# Reading a minibinder interface on the ribonuclease VapC, substitution by substitution

The target is the ribonuclease VapC from Oxalobacteraceae, possibly a single domain of it. VapC proteins are best known as the RNA-cutting toxins of bacterial toxin–antitoxin pairs.

Target sequence: MALILFDTNIFIDMLNGVHAATVELGHYDEPAISVITYMELRSGEISHPSDKPILDAVLSEFTVLQLDPQIVEYSIAIRGSGLVTPPKIKLPDAIIAATALSYGIPLVTRNTRDFTSARIAIHVPYDYDSNTGTTSNIQAPYSVPTTAGDPPLPRIP

The binder is a minibinder of 69 residues, small enough that a few side chains must do most of the work.

Starting binder sequence: MSEEDQEELLEDALRKAREYERSKDPSILRQTRFLLKVLQAGAGPEFIRRLERAFEERGFDYRFYLARR

The site poses a mixed chemical problem. Part of it is greasy: the target's Leu25, Val58, Ala57, Pro53 and Ile54 offer nonpolar surface. Around that surface lie polar and charged groups, including the target's His19, His27, Asp29, Ser60 and Glu61, along with exposed backbone near Gly26. A binder has to cover the first kind of surface without leaving the second kind unsatisfied.

The starting design meets the site with two helices. On the binder's first helix, Asp5 sits against the target's Gly17, Glu8 against His19, and Leu9 against His19 and Thr22. On its second helix, Arg30, Gln31, Phe34, Lys37, Val38 and Ala41 form a longer strip of contacts. Structures and effects alike are computed, not measured: each effect comes from comparing how a structure prediction model rates the interface before and after a change. Whether any of these designs binds in reality is unknown.

1. Round 1 makes the substitution Lys37Gln on the binder's second helix. It is predicted to bind worse than the running best, which is the starting design, so Lys37 stays. The lysine lies against the target's Ala57, hydrogen-bonds to Ser60 and forms a salt bridge with Glu61. Glutamine keeps only marginal contact with these three residues. A likely reason is charge: glutamine is neutral and cannot form a salt bridge with the acidic Glu61.

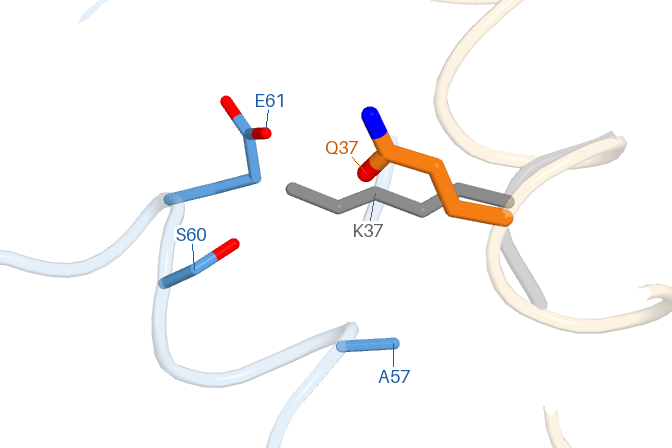
Close-up of Lys37Gln, with the old side chain in gray, the new one in orange and the target's Ala57, Ser60 and Glu61 in blue. Throughout, dashed lines are the polar contacts of just the one model drawn; the text goes by what most predictions agree on, which may be fewer bonds.

2. Round 2 tests Phe34Leu, one helical turn before Lys37. The result is a large predicted loss, and the substitution is not kept. In the running best, Phe34 fills the space between the target's Leu25, Gly26, Val58 and Glu61. With leucine, the model no longer settles on a trustworthy placement of the binder, so there are no new contacts to read. Leucine is also nonpolar, so greasiness alone does not seem to be enough; the larger, flat aromatic ring probably covers this surface better.

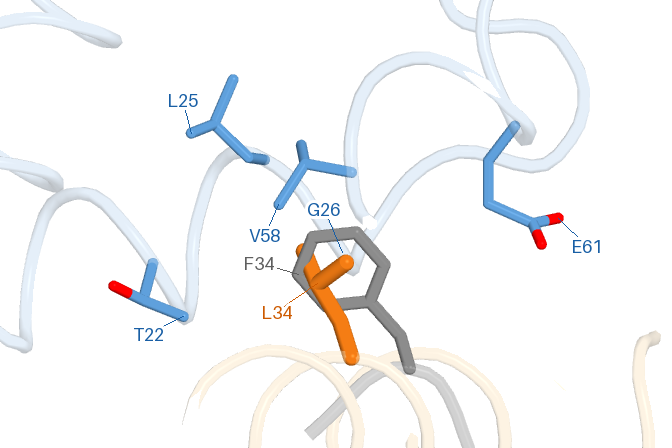
Close-up of Phe34Leu, with the target's Thr22, Leu25, Gly26, Val58 and Glu61.

3. Round 3 introduces Arg30Glu, near the start of the second helix. This design is predicted to bind far worse, and Arg30 remains in the running best. The arginine side chain hydrogen-bonds to the target's backbone at Gly26, His27 and Tyr28, lies against Tyr28 and Asp29, and pairs with Asp29 in a salt bridge. The glutamate makes no lasting contact with the target, and the neighboring Gln31 loses its hydrogen bond to the backbone of His27. The charge reversal offers a plain explanation: a negative side chain now faces the negative Asp29.

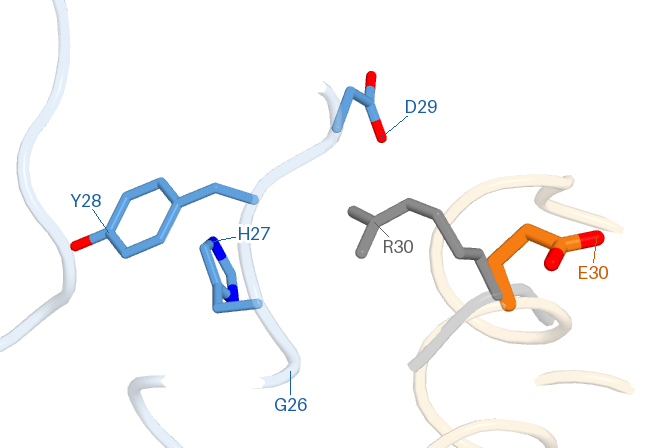
Close-up of Arg30Glu, with the target's Gly26, His27, Tyr28 and Asp29.

4. Round 4 returns to position 37 with Lys37Asn. It is predicted to bind about as well as the running best, and with no gain to keep, the lysine stays. On paper the contacts are poorer: asparagine only grazes the target's Ala57 and Glu61, the salt bridge and the Ser60 hydrogen bond are gone, and the binder's Phe34 no longer touches Glu61. The listed contacts do not explain why this costs nothing while glutamine at the same position is predicted to cost something. The value of the lysine's charge is therefore less certain than Round 1 alone would suggest.

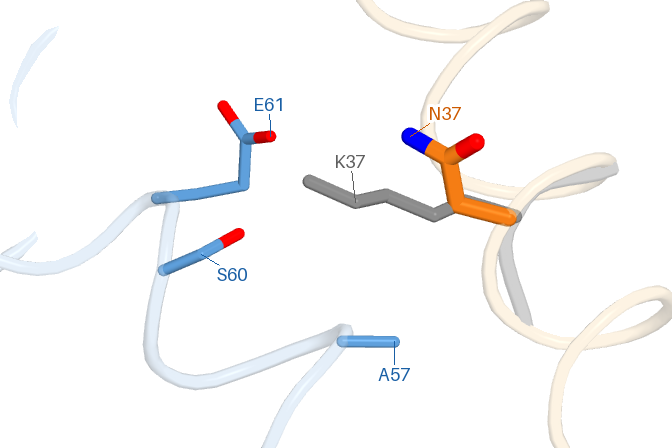
Close-up of Lys37Asn, with the target's Ala57, Ser60 and Glu61.

5. Round 5 shortens the central aromatic residue with Phe34Ala. The predicted loss is large, and the running best does not change. Phenylalanine's contacts with the target's Leu25, Gly26, Val58 and Glu61 cannot be compared with alanine's, because the model again finds no placement it can trust. Size is the probable issue: alanine is nonpolar but far too small to occupy the space a phenyl ring fills.

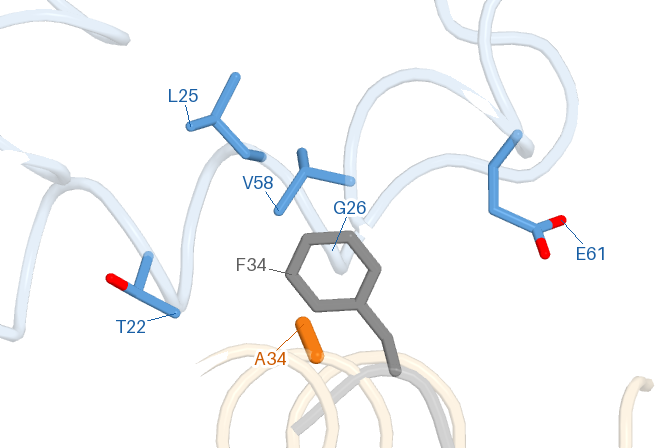
Close-up of Phe34Ala, with the target's Thr22, Leu25, Gly26, Val58 and Glu61.

6. Round 6 moves to the first helix with Glu8His. There is no predicted change of note, so Glu8 is retained. The glutamate rests against the target's His19. Histidine rests there too and adds a hydrogen bond to the same residue. That extra bond brings no visible benefit, perhaps because it replaces other polar interactions, such as those with water, that are nearly as good.

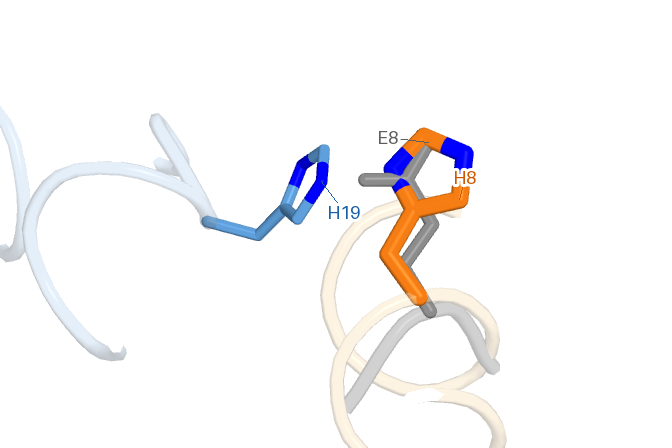
Close-up of Glu8His, with the target's His19.

7. Round 7 enlarges a small residue toward the far end of the second helix: Ala41Met. It is predicted to bind worse, and the alanine stays. Ala41 sits against the target's Pro53 and Ile54. Methionine keeps both neighbors and reaches Ala57 as well, yet the binder's Lys37 loses its hydrogen bond to Ser60. More nonpolar contact does not mean a better interface here. The longer side chain may need room that the alanine left to its surroundings.

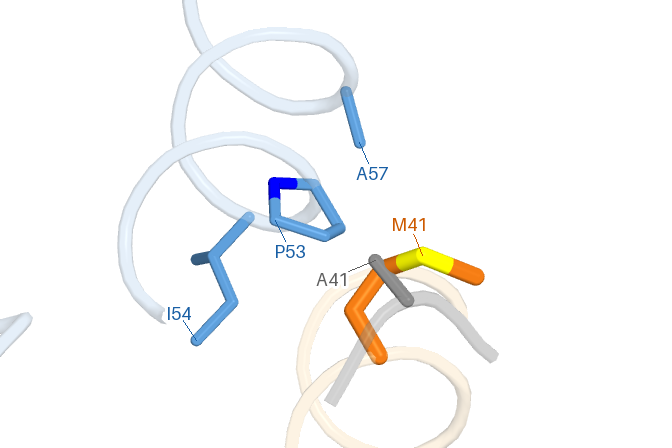
Close-up of Ala41Met, with the target's Pro53, Ile54 and Ala57.

8. Round 8 combines two neighboring substitutions on the second helix, Phe34Gly/Leu35Val. Together they bring a large predicted loss, and neither is carried forward. Phe34 holds the same central contacts as before, while Leu35 only brushes the target's Thr22. After the change, neither residue has a placement that can be relied on. The pair cannot be separated from this round alone, but removing the whole side chain at position 34 fits the pattern of the leucine and alanine substitutions there, each of which was severe by itself.

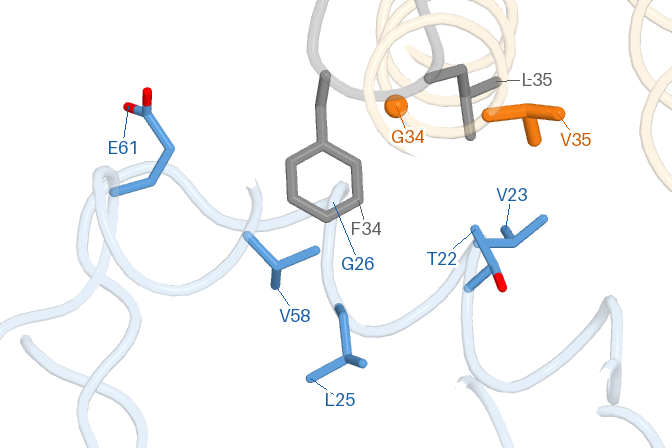
Close-up of Phe34Gly/Leu35Val, with the target's Thr22, Val23, Leu25, Gly26, Val58 and Glu61.

9. Round 9 pairs a charge reversal on the first helix with a conservative change in the loop near the chain's end: Glu8Arg/Arg68Lys. The pair is predicted to bind better, and this design becomes the running best, so both Arg8 and Lys68 are carried forward. Arg8 lies against the target's His19, just as Glu8 did. Residue 68 has no lasting contact with the target in either form. The contacts therefore do not explain the gain, and nothing here shows which of the two substitutions provides it.

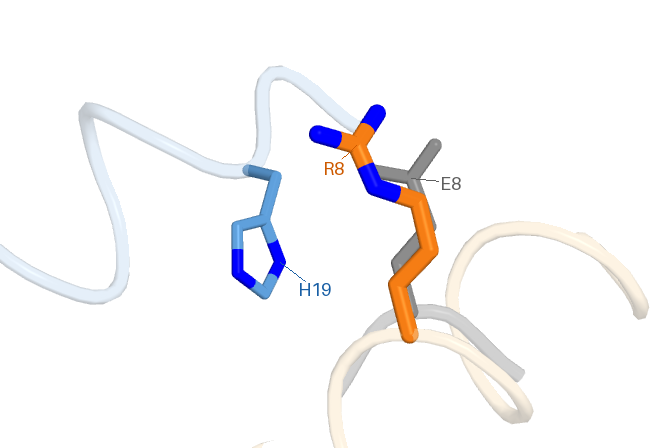
Close-up of Glu8Arg, with the target's His19.

10. Round 10 adds another positive charge to the first helix with Gln6Arg. The outcome is a predicted loss, and Gln6 stays in the running best. Neither the glutamine nor the arginine has lasting contact with the target, and no contact elsewhere is recorded as changing. The structure gives no reason for the result. It is a useful caution that a position away from the interface is not automatically free to change.

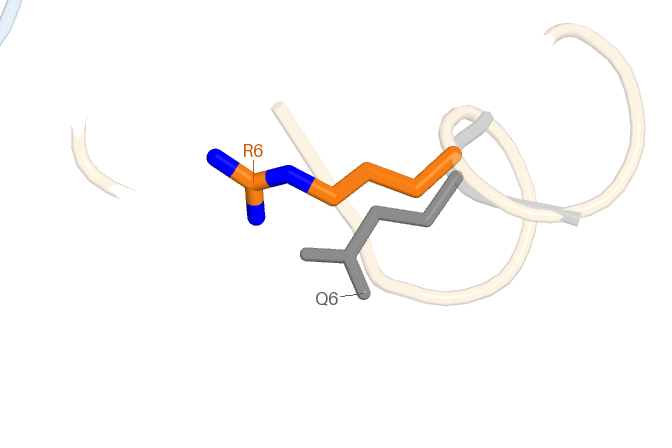
Close-up of Gln6Arg, where no target residue is close enough to be drawn.

11. Round 11 joins Arg8His on the first helix to Ala41Leu on the second. This combination is predicted to bind worse, so Arg8 and Ala41 both remain. His8 still lies against the target's His19, and Leu41 still meets Pro53 and Ile54. The differences are elsewhere in the binder: Leu35 gains contact with Val23, while Arg30 no longer lies against Tyr28 and Asp29, and Lys37 loses its hydrogen bond to Ser60. Those losses may outweigh the one gain, but the round does not tell us which substitution causes them.

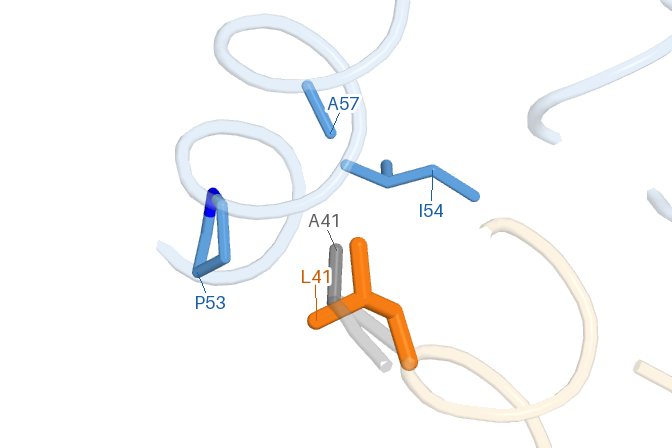
Close-up of Ala41Leu, with the target's Pro53, Ile54 and Ala57.

12. Round 12 repeats Lys37Gln, now alongside Arg8 and Lys68. Again it is predicted to bind worse, and Lys37 is kept. The salt bridge with the target's Glu61 and the hydrogen bond to Ser60 disappear, leaving glutamine with slight contact to Ala57 and Glu61. The binder's Phe34 also loses touch with Glu61. Loss of the positive charge remains a reasonable explanation for glutamine, though the neutral asparagine of Round 4 keeps it from being a firm rule.

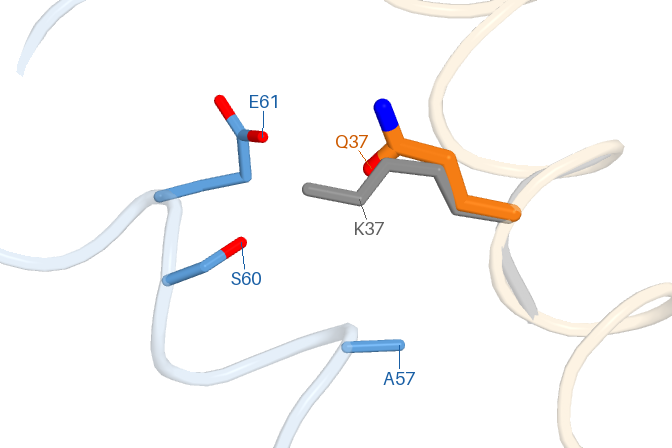
Close-up of Lys37Gln, with the target's Ala57, Ser60 and Glu61.

13. Round 13 tries Phe34Tyr/Lys68His. The pair is predicted to bind about as well as the running best, which stays as it is. Tyrosine keeps the aromatic ring against the target's Thr22, Leu25, Gly26 and Val58, and its side chain gains a hydrogen bond to the backbone of Thr22. It gives up contact with Glu61, while the binder's Arg30 leaves Tyr28 and its Val38 leaves Thr22. Residue 68 makes no lasting contact before or after. Keeping the ring may be why this change at position 34 is tolerated, although the accompanying histidine means tyrosine has not been tested alone.

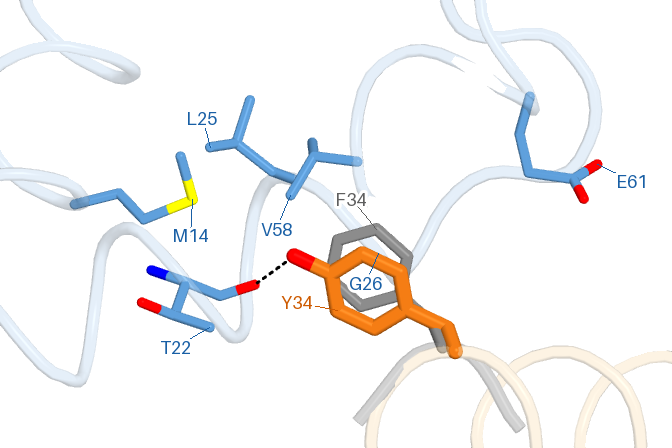
Close-up of Phe34Tyr, with the target's Met14, Thr22, Leu25, Gly26, Val58 and Glu61.

14. Round 14 makes one substitution near the start of the first helix, Asp5Gln. It yields a predicted gain, and Gln5 joins Arg8 and Lys68 in the new running best. Both aspartate and glutamine rest against the target's Gly17, so the list of contacts is unchanged. One possible reason is that Asp5 had no charged partner on the target, so a neutral side chain gives up little by replacing it.

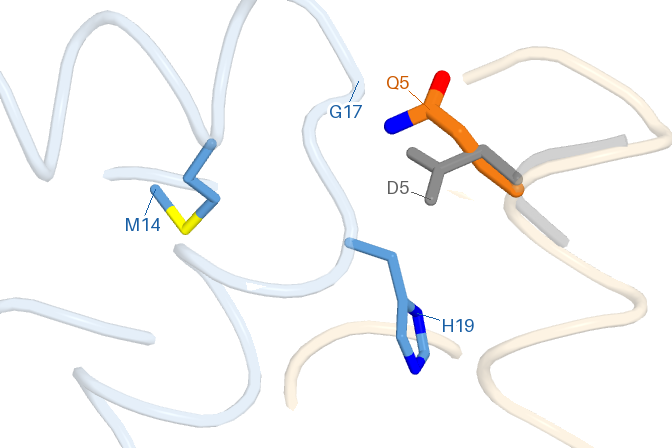
Close-up of Asp5Gln, with the target's Met14, Gly17 and His19.

15. Round 15 exchanges an amide for an acid on the second helix: Gln31Glu. No clear change is predicted, and Gln31 is retained. In the running best, the glutamine side chain hydrogen-bonds to the backbone of the target's His27, and the residue makes a further hydrogen bond to His27 itself. Glutamate keeps the latter bond and the close contact but loses the former. The binder's Arg30 also drops its bond to the backbone of Gly26, and Ala41 moves off Pro53. The preserved His27 interaction may offset these losses.

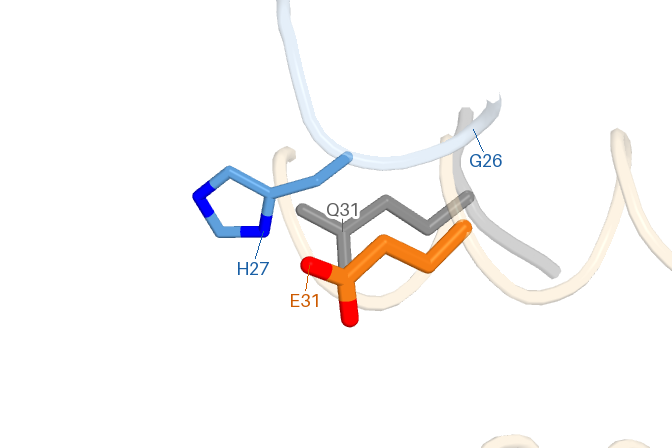
Close-up of Gln31Glu, with the target's Gly26 and His27.

16. Round 16 places a modestly larger residue at position 41 with Ala41Val. It is predicted to bind about equally well, so the running best keeps its alanine. Valine meets the target's Pro53 and Ile54 as alanine does. Elsewhere, the binder's Asp12 loses its close contact with His19, Gln31 loses a hydrogen bond to His27, and Lys68 loses a salt bridge with Glu61 that is present in the current running best. Valine's small increase in bulk is apparently tolerated, but it buys no new contact.

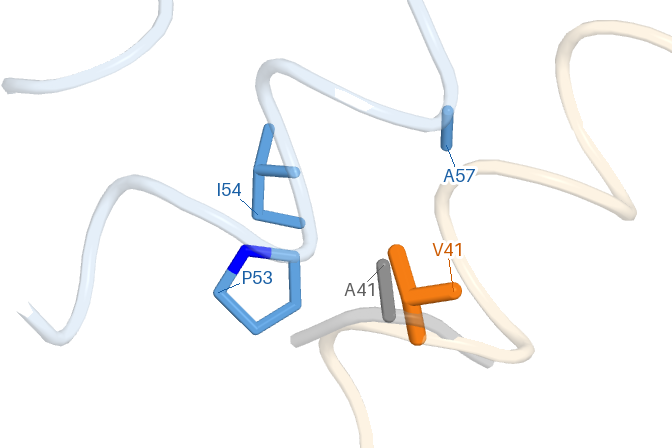
Close-up of Ala41Val, with the target's Pro53, Ile54 and Ala57.

17. Round 17 replaces the first helix's arginine with a shorter, neutral residue: Arg8Asn. The prediction is again a near tie, and Arg8 stays. Asparagine still rests against the target's His19, while the binder's Lys68 loses its salt bridge with Glu61. Since the positive charge can be removed at little predicted cost, His19 does not appear to demand an arginine. This also leaves open how much Arg8 contributed to the gain in Round 9.

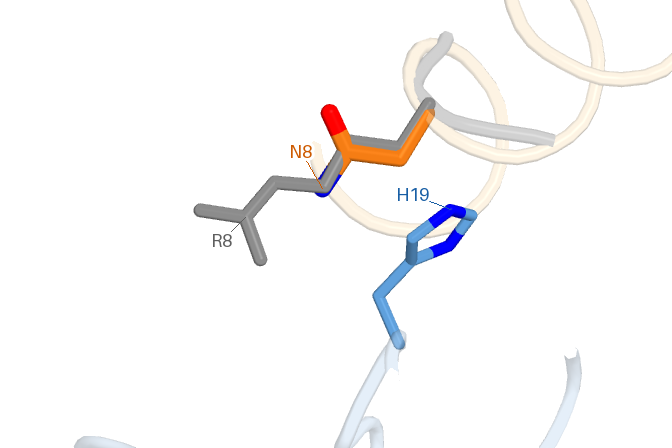
Close-up of Arg8Asn, with the target's His19.

18. Round 18 puts a large aromatic residue on each helix, Leu9Phe/Gln31Trp. The pair is predicted to bind far worse, and neither substitution is kept. Leu9 had been lying against the target's His19 and Thr22, and Gln31 had been hydrogen-bonding to His27 and its backbone. Neither replacement can be placed with confidence. Tryptophan cannot reproduce glutamine's amide interactions, and both new side chains are bulkier, but the round cannot say which one does the damage.

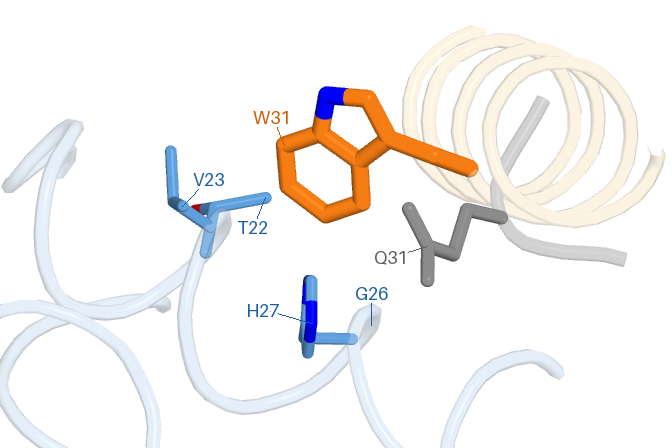
Close-up of Gln31Trp, with the target's Thr22, Val23, Gly26 and His27.

19. Round 19 lengthens an acidic side chain on the first helix with Asp12Glu. It is predicted to bind better, and Glu12 enters the running best. Asp12 hydrogen-bonds to the target's His19 and lies against it. Glutamate gives up that bond but keeps the contact and extends it to Val23. Other contacts are lost: the binder's Leu9 with His19, Gln31 with His27 through one hydrogen bond, and Lys68 with Glu61. The longer side chain's added reach may help, though the contacts as a whole give a mixed account.

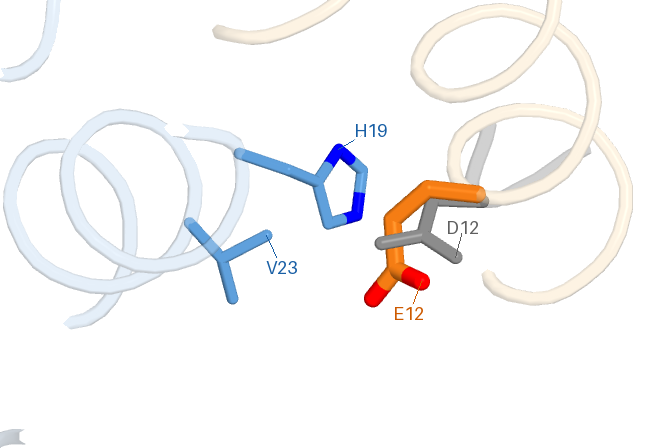
Close-up of Asp12Glu, with the target's His19 and Val23.

The overall best is the design from Round 19, which carries Asp5Gln, Glu8Arg, Asp12Glu and Arg68Lys. It is predicted to bind far better than the starting design, and the model is confident in its interface.

Final binder sequence: MSEEQQERLLEEALRKAREYERSKDPSILRQTRFLLKVLQAGAGPEFIRRLERAFEERGFDYRFYLAKR

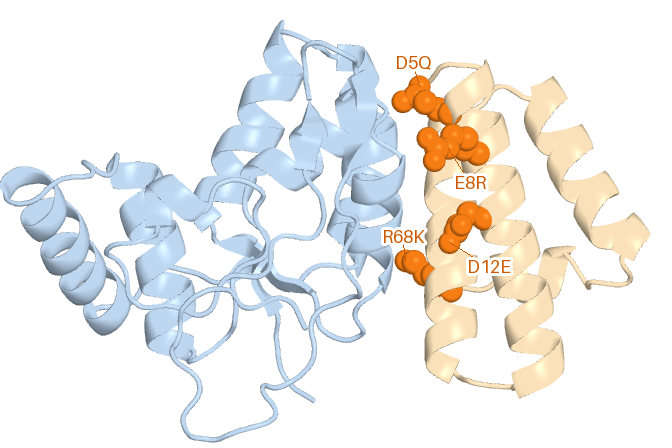
The whole final complex, with the target in pale blue, the binder in pale orange and the side chains that differ from the start as orange spheres.

What this target wants, as far as the predictions go, is an aromatic anchor held between polar contacts. Position 34 on the binder carries the center of the interface. The predictions favor phenylalanine there, against the target's Thr22, Leu25, Gly26 and Val58; tyrosine looks tolerable, though it was tested only with a second change. Leucine and alanine are to be avoided, and glycine very probably is too.

Position 30 favors arginine, which can satisfy the exposed backbone around His27 and pair with Asp29. An acidic residue there is strongly disfavored. Position 31 suits a side chain that can hydrogen-bond to His27: glutamine and glutamate are predicted to be similar, while tryptophan is suspect but was never tested alone.

At position 37, lysine is the safer choice beside Ser60 and Glu61. Glutamine is predicted to be worse in two backgrounds, yet asparagine is about equal, so the need for a positive charge is not settled. Position 41, facing Pro53 and Ile54, favors a small nonpolar residue: alanine or valine, rather than methionine. Leucine is doubtful, since its loss came in a pair.

The first helix tunes the fit. The predictions favor glutamine over aspartate near Gly17, and glutamate over aspartate at position 12, near His19 and Val23. Position 8 is permissive beside His19, and the benefit seen with arginine there cannot be separated from the change at position 68. Finally, adding positive charge at position 6 is best avoided, even though no contact explains why.